Student: The target is a Nudix hydrolase domain-containing protein, with this sequence: MRKSGFKPKLGQVDYTGIRWAPVINCVVKHKDKILIVKRSEKMKLYPNYWNGISGFLDDEKSLEEKVKDELKEEAGIAPEDIISIRVGQIFDEEAPKYNKTWIVHPVLVEVKTNKVKLDSEAQKYQWVGLKEARNFELLPGFGKVLDALFPGASEEGGTC

The starting design is a minibinder of 69 residues: NFRMSEEAQETLAKLVTLAKVKGPDANIDGYIDAIEKMSDEELAYNLRVLRGISKRLYDSLLRIYEARQ

Predicted complex (target, then binder):
């Protein structure tokens, strides 16, 4: 998972074998583009799907602390490059293939850089417009994350 | 290899979410009925998990667990 476990924290929850699991899903935004990452083909969960930056809520850290940790580890984005963090409407996403129900915490993270350094959990990334993101093979439930964070944008208000 | 009922697992996940959203304002009041239906083993499992997630919720569940002993 993370490249370095030099000082693993005690008390992290292991959700293996537990049906209901709380997670964050961070949509990183730079100017008018959002970051989508393609999950490694080696991932046990959702290989090769495009997603935000996600992780389990498995310790005493606050949501903001978890967001900062995940962005640094998975996208190489330092906390000082974060402009704002906003939590969207939380929702449940059924995943019967994995015997899971995700309690999804959507998070919009505005950043002042578009420089990304992926870890081994993702194979590639792309900065895309919000509308263009839907043309990718999105992780099931990621469209709902986008709807929760950009409720006006899901309406047919664009050009035709 | 103890396995909780799905109801107890759902309650645990909701308590974790509550801890993350409400922080110091988190309390178990909305989950009392679900907690009281847990077996002692299920409640002990919730305590082990919450110990690493939220001291406030852990302490609240611990009082219920101890009162049942």

Where do they meet?

Tutor: The structures and binding effects here are all predicted by computer, not measured in a laboratory. The binder's helix 1 crosses target strand residues W20, P22, D92, I103 and H105, reaching the target's R19 at one end and its L57 and L63 at the other. Helix 3 meets target loops at V13, D59 and E60. We compare each variant with the reference, the best design so far, beginning with this one.

Student: What happens with A to L at position 13 and T to S at position 17?

Tutor: The variant ranks lower. Binder A13 rests against target W20, and binder T17 against target I103 and H105. Leucine may crowd the tryptophan, while serine gives up a methyl group, but there is no reliable model of the new complex to check either idea.

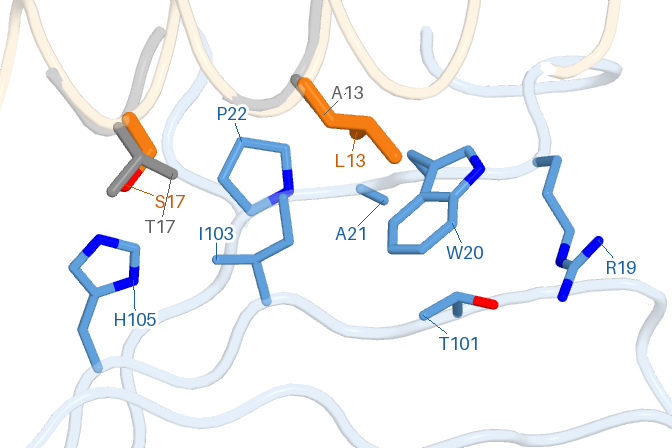
A to L at position 13 and T to S at position 17, overlaid on the reference pose near target W20, I103 and H105, with old side chains gray, new ones orange and target residues blue. Throughout, dashed lines are the polar contacts of just the one model drawn; the text counts only contacts that most of the models share.

Student: And E to Q at position 6, Q to L at position 9 and V to H at position 21?

Tutor: The predicted effect is negative. Binder E6 forms a salt bridge with target R19, whose backbone hydrogen-bonds to binder Q9; binder V21 only grazes the target. The variant's placement is uncertain, but glutamine lacks the charge and leucine the polar group, so both links could suffer.

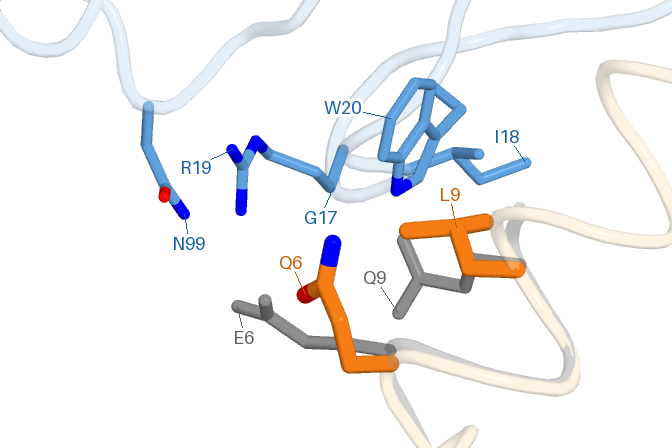
Q to L at position 9 and E to Q at position 6, overlaid on the reference pose near target I18 and R19.

Student: How about V to S at position 16 with R to E at position 51?

Tutor: That pair is predicted to bind worse. Binder V16 sits against target P22, while binder R51 has no lasting contact. Polar serine probably suits the proline ring less well, though without a dependable pose, the charge reversal remains a suspect too.

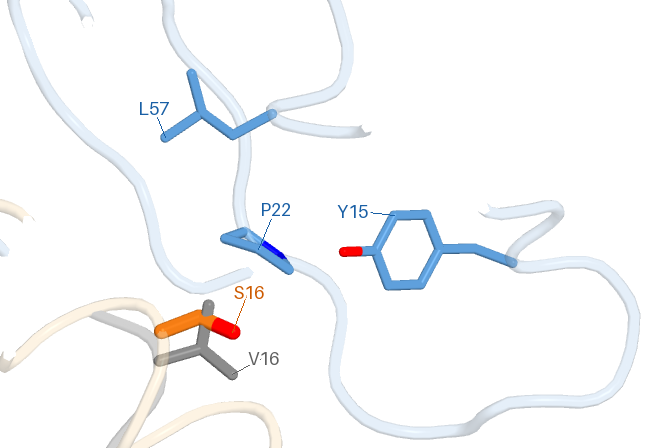
V to S at position 16, beside target Y15, P22 and L57.

Student: Take E to H at position 10, K to Y at position 14 and K to E at position 20.

Tutor: It ranks lower. Binder E10 lies on target W20, and binder K14 pairs with target D92. Binder K20 stretches along target L57 and L63 and hydrogen-bonds to the backbone of target D59 and K61. No clear arrangement emerges for the variant, but tyrosine cannot keep the salt bridge, nor glutamate donate those hydrogen bonds.

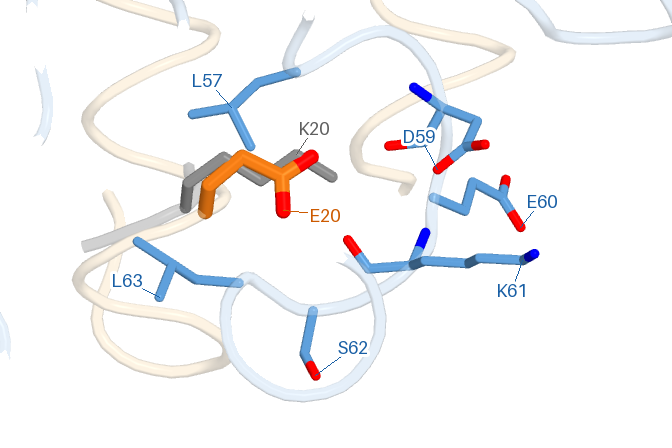
K to E at position 20, among target L57, D59, K61 and L63.

Student: What of A to I at position 13, K to Y at position 14 and V to W at position 49?

Tutor: Predicted binding is worse. The swaps remove the charge facing target D92 and enlarge the side chains facing target W20 and V13. Crowding and a lost salt bridge are both plausible, although the new contacts cannot be assigned.

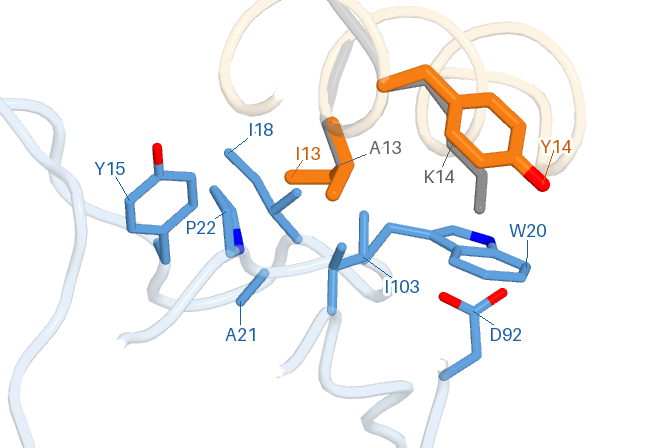
A to I at position 13 and K to Y at position 14, overlaid on the reference pose near target W20 and D92.

Student: And V to G at position 16 with T to H at position 17?

Tutor: This ranks lower. Glycine leaves no side chain to cover target P22 and tends to loosen helices, while histidine may be too large beside target I103 and H105. These are inferences, since the pose is unresolved.

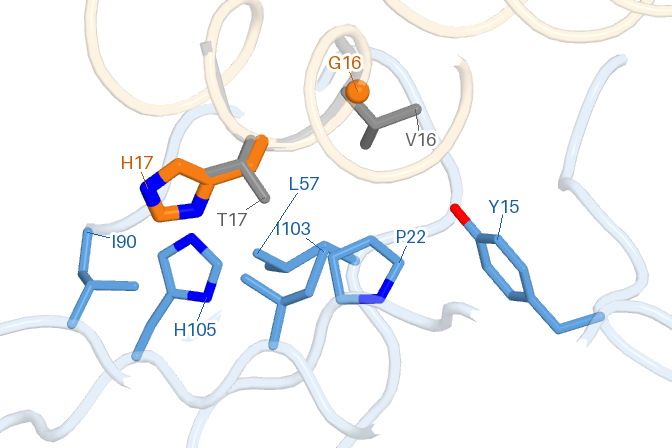
T to H at position 17 and V to G at position 16, overlaid on the reference pose near target P22 and H105.

Student: Suppose V to G at position 16 comes with G to D at position 52 and I to T at position 53.

Tutor: The predicted effect is negative. Binder G52 shares a backbone hydrogen bond with target E60, and binder I53 leans on target D59. The variant has no trustworthy pose, but aspartate could be repelled by that acidic loop, and the other swaps both remove nonpolar surface.

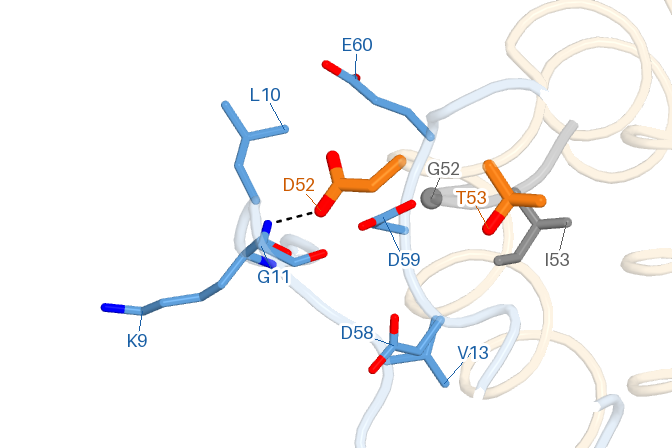
I to T at position 53 and G to D at position 52, near target D59 and E60.

Student: What about Y to W at position 45 and I to M at position 53?

Tutor: This ranks far higher and becomes the reference. Binder M53 reaches target D58 as well as D59, which isoleucine already touches. Binder W45 only brushes target V13 and I18, much as tyrosine brushes I18. The pose also shifts: binder T17 gains a hydrogen bond to target H105, and binder R48 settles against target P8 and K9. Flexible methionine may follow the loop better, but the two swaps share the credit.

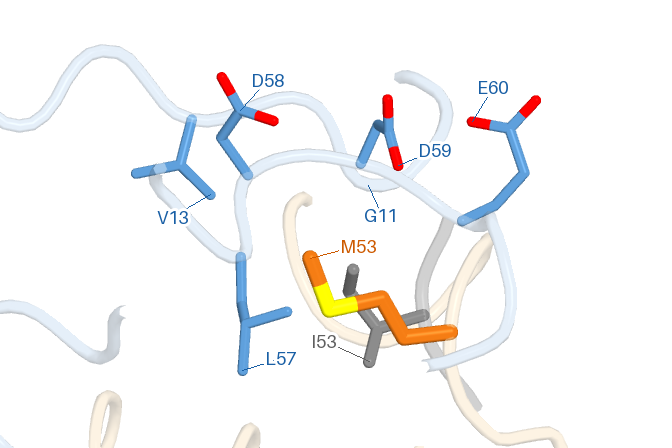
I to M at position 53 near target D58 and D59, with the old binder overlaid on the new pose.

Student: From there, what do E to G at position 10 and R to K at position 48 do?

Tutor: The variant is predicted to bind much worse. Glycine hardly reaches target W20, where glutamate lies against the ring, and lysine loses arginine's hold on target P8 and K9. Binder K20 also leaves target L63, and binder Y65 leaves target F6, suggesting a wider loosening.

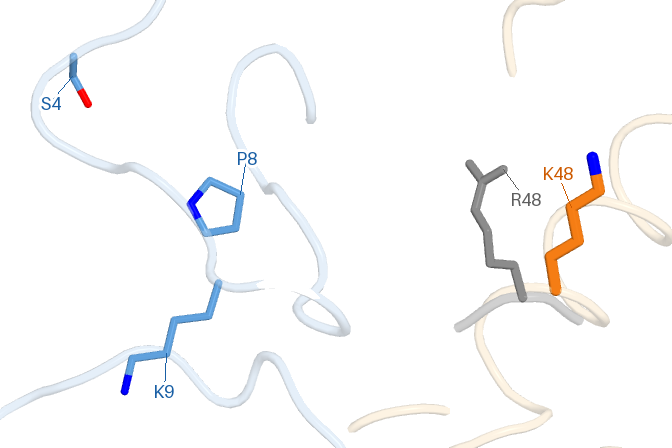
R to K at position 48, beside target P8 and K9.

Student: And E to K at position 10 with E to M at position 41?

Tutor: It ranks far lower. Lysine still lies on target W20, though binder Q9 loses its contact with that ring, and position 41 has no steady partner either way. The contacts explain little of so large a drop.

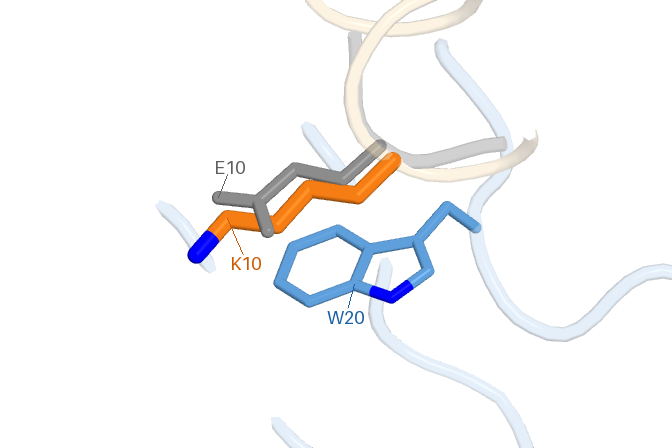
E to K at position 10, beside target W20.

Student: How does E to D at position 10 fare with R to V at position 51?

Tutor: The predicted effect is strongly negative. In this reference, binder R51 touches target P8 and hydrogen-bonds to its backbone, a bond valine's side chain cannot make. Aspartate keeps the charge but may fall short of target W20. With the placement uncertain, either swap could be responsible.

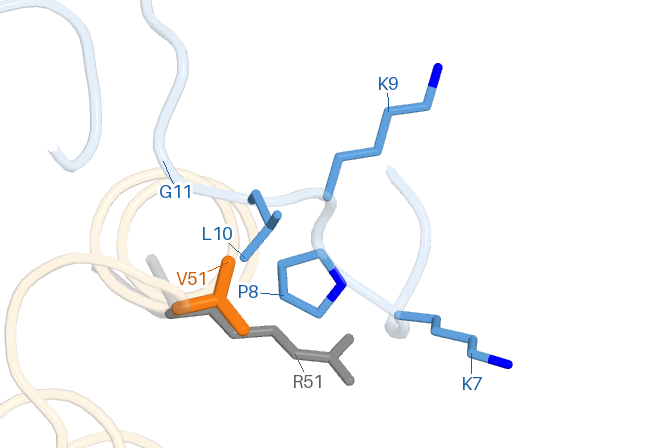
R to V at position 51, overlaid on the reference pose near target P8.

Student: What comes of K to R at position 14 and D to K at position 25?

Tutor: The variant is predicted to bind better, and both swaps enter the reference. Arginine keeps lysine's salt bridge to target D92 and its contact with target I103. Position 25, in a binder loop, has no steady partner, and binder R48 loses target K9. Arginine's broad charged group may suit the carboxylate better, or the loop's new charge may help; the contacts do not decide it.

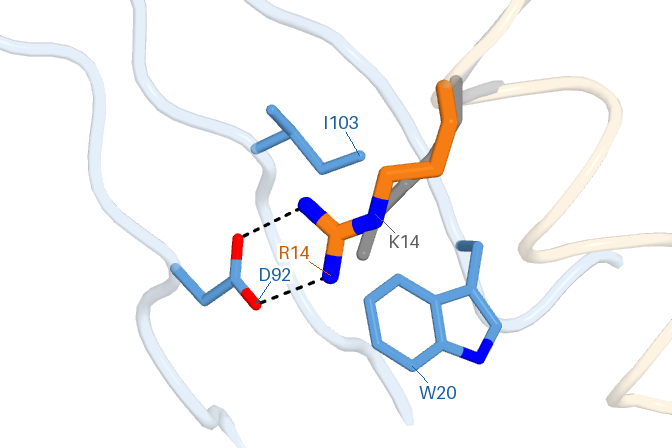
K to R at position 14, beside target D92 and I103.

Student: Consider A to E at position 44 with W to Y at position 45.

Tutor: The ranking is essentially unchanged, so the reference stays. Position 44 remains without a steady contact, and tyrosine meets target F6 and P8 where tryptophan meets target I18. Binder R48 and M53 pick up target G11, while binder Q9 loses target W20, so gains and losses may cancel.

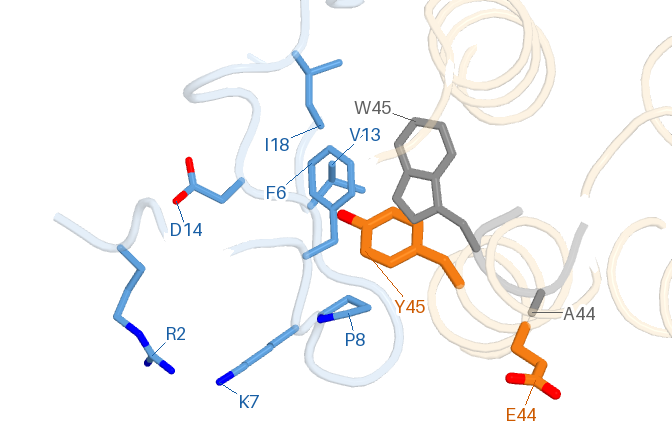
W to Y at position 45 and A to E at position 44, near target F6, P8 and I18.

Student: And R to E at position 14 with K to I at position 20?

Tutor: That ranks far lower. Glutamate puts a negative charge where arginine pairs with target D92, and isoleucine cannot make lysine's hydrogen bonds to the backbone of target D59 and K61. Both probably hurt, though the new complex cannot be modelled reliably.

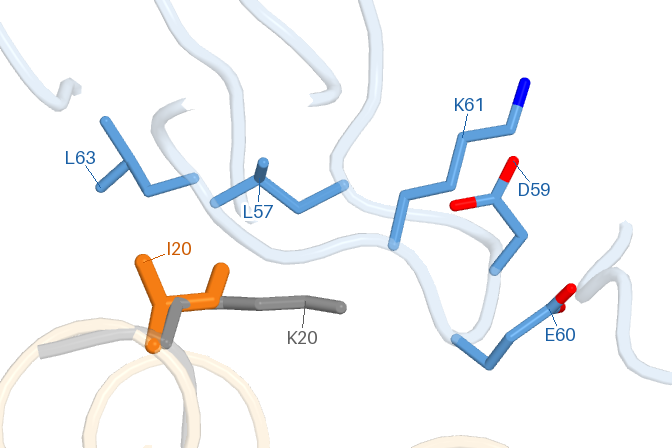
K to I at position 20, overlaid on the reference pose near target L57, D59, K61 and L63.

Student: What about W to Y at position 45, L to F at position 50 and S to N at position 54?

Tutor: The predicted effect is positive, and this becomes the reference. Tyrosine only skims target V13, D14 and I18, where tryptophan rests on I18; positions 50 and 54 have no steady target contact before or after. Target G11 gains backbone hydrogen bonds with binder R48 and V49 and a contact with binder M53, while binder Q9 and A13 lose target W20 and P22, respectively. The same tyrosine swap brings no gain alongside binder E44, so F50 or N54 may help indirectly, perhaps by adjusting helix 3.

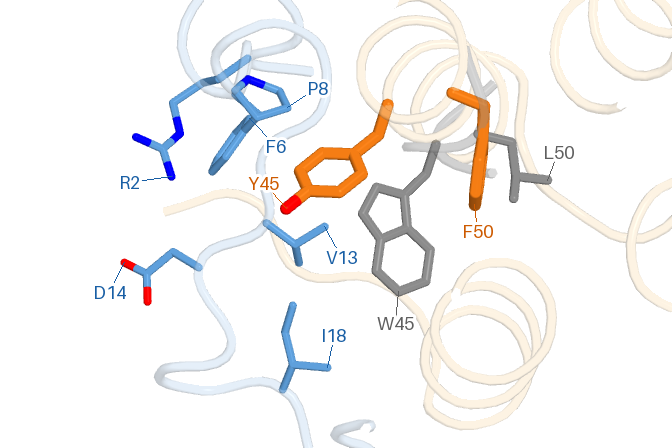
W to Y at position 45 and L to F at position 50, with target V13, D14 and I18.

Student: How about A to W at position 13 and R to Y at position 14?

Tutor: Predicted binding is much worse. A large ring replaces alanine's methyl against target W20, and the charge facing target D92 disappears. No convincing pose emerges, but crowding would fit the leucine and isoleucine variants at position 13 too.

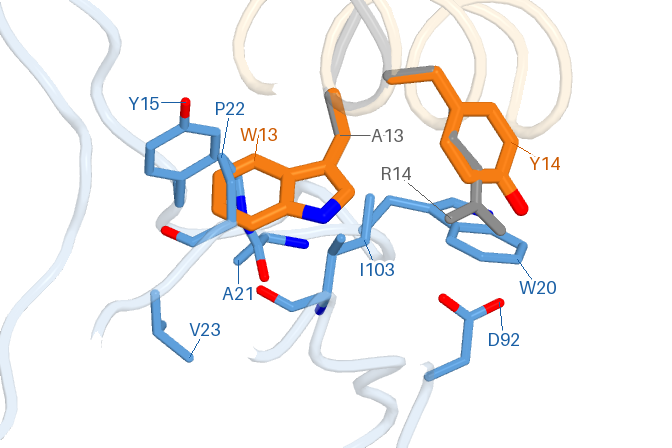
A to W at position 13 and R to Y at position 14, overlaid on the reference pose near target W20 and D92.

Student: And N to I at position 1, F to Y at position 2 and G to P at position 52?

Tutor: It ranks about level, and the reference is kept. Positions 1 and 2 make no lasting target contact. Proline presses against target L10, G11 and E60, which glycine only grazes, but binder V49 and M53 lose their links to target G11, possibly an even trade.

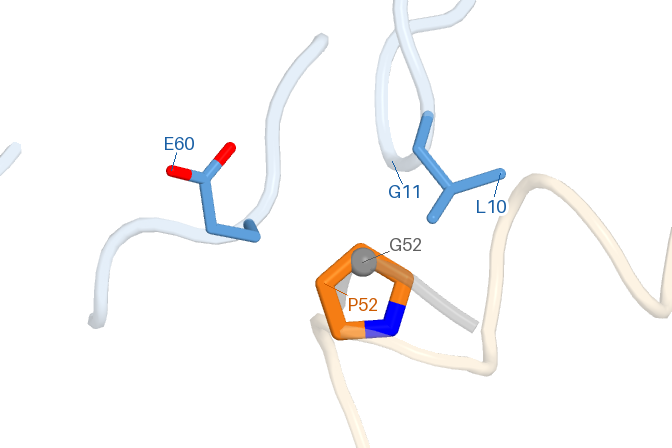
G to P at position 52, beside target L10, G11 and E60.

Student: Which design is best overall?

Tutor: The current reference, which ranks far higher than the start: NFRMSEEAQETLARLVTLAKVKGPKANIDGYIDAIEKMSDEELAYNLRVFRGMNKRLYDSLLRIYEARQ

It carries R14, K25, F50, M53 and N54, with position 45 back to tyrosine, and its interface is predicted with confidence.

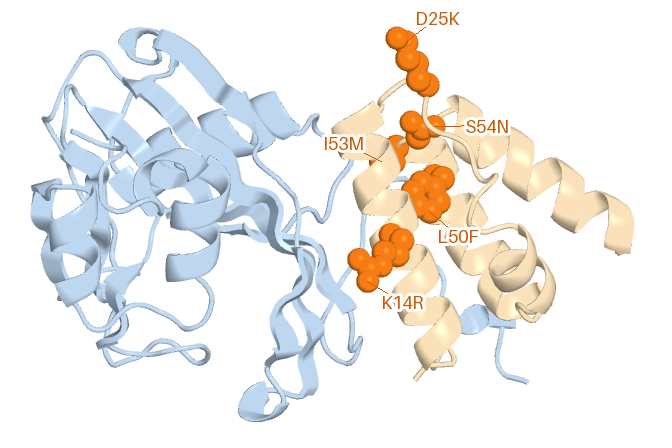
The whole final complex, with the target pale blue, the binder pale orange and side chains that differ from the start as orange spheres.

Student: So what does this target want from a binder?

Tutor: The swaps come in groups, so preferences at single positions are inferred. On helix 1, the predictions favor an acid at 6 and a hydrogen-bonding side chain at 9 for target R19, glutamate at 10 and small alanine at 13 against target W20, and a positive charge at 14 for target D92. Valine at 16 covers target P22, threonine at 17 hydrogen-bonds to target H105, and lysine at 20 reaches the backbone of target D59 and K61.

On helix 3, the favored design holds the target's L10 to V13 loop through binder R48, V49, R51 and M53. Position 45 accepts tyrosine or tryptophan, and 52 glycine or proline. The predictions argue against bulk at 13, replacing glutamate at 10, shrinking 16, and giving up the positive charge at 14 or 20.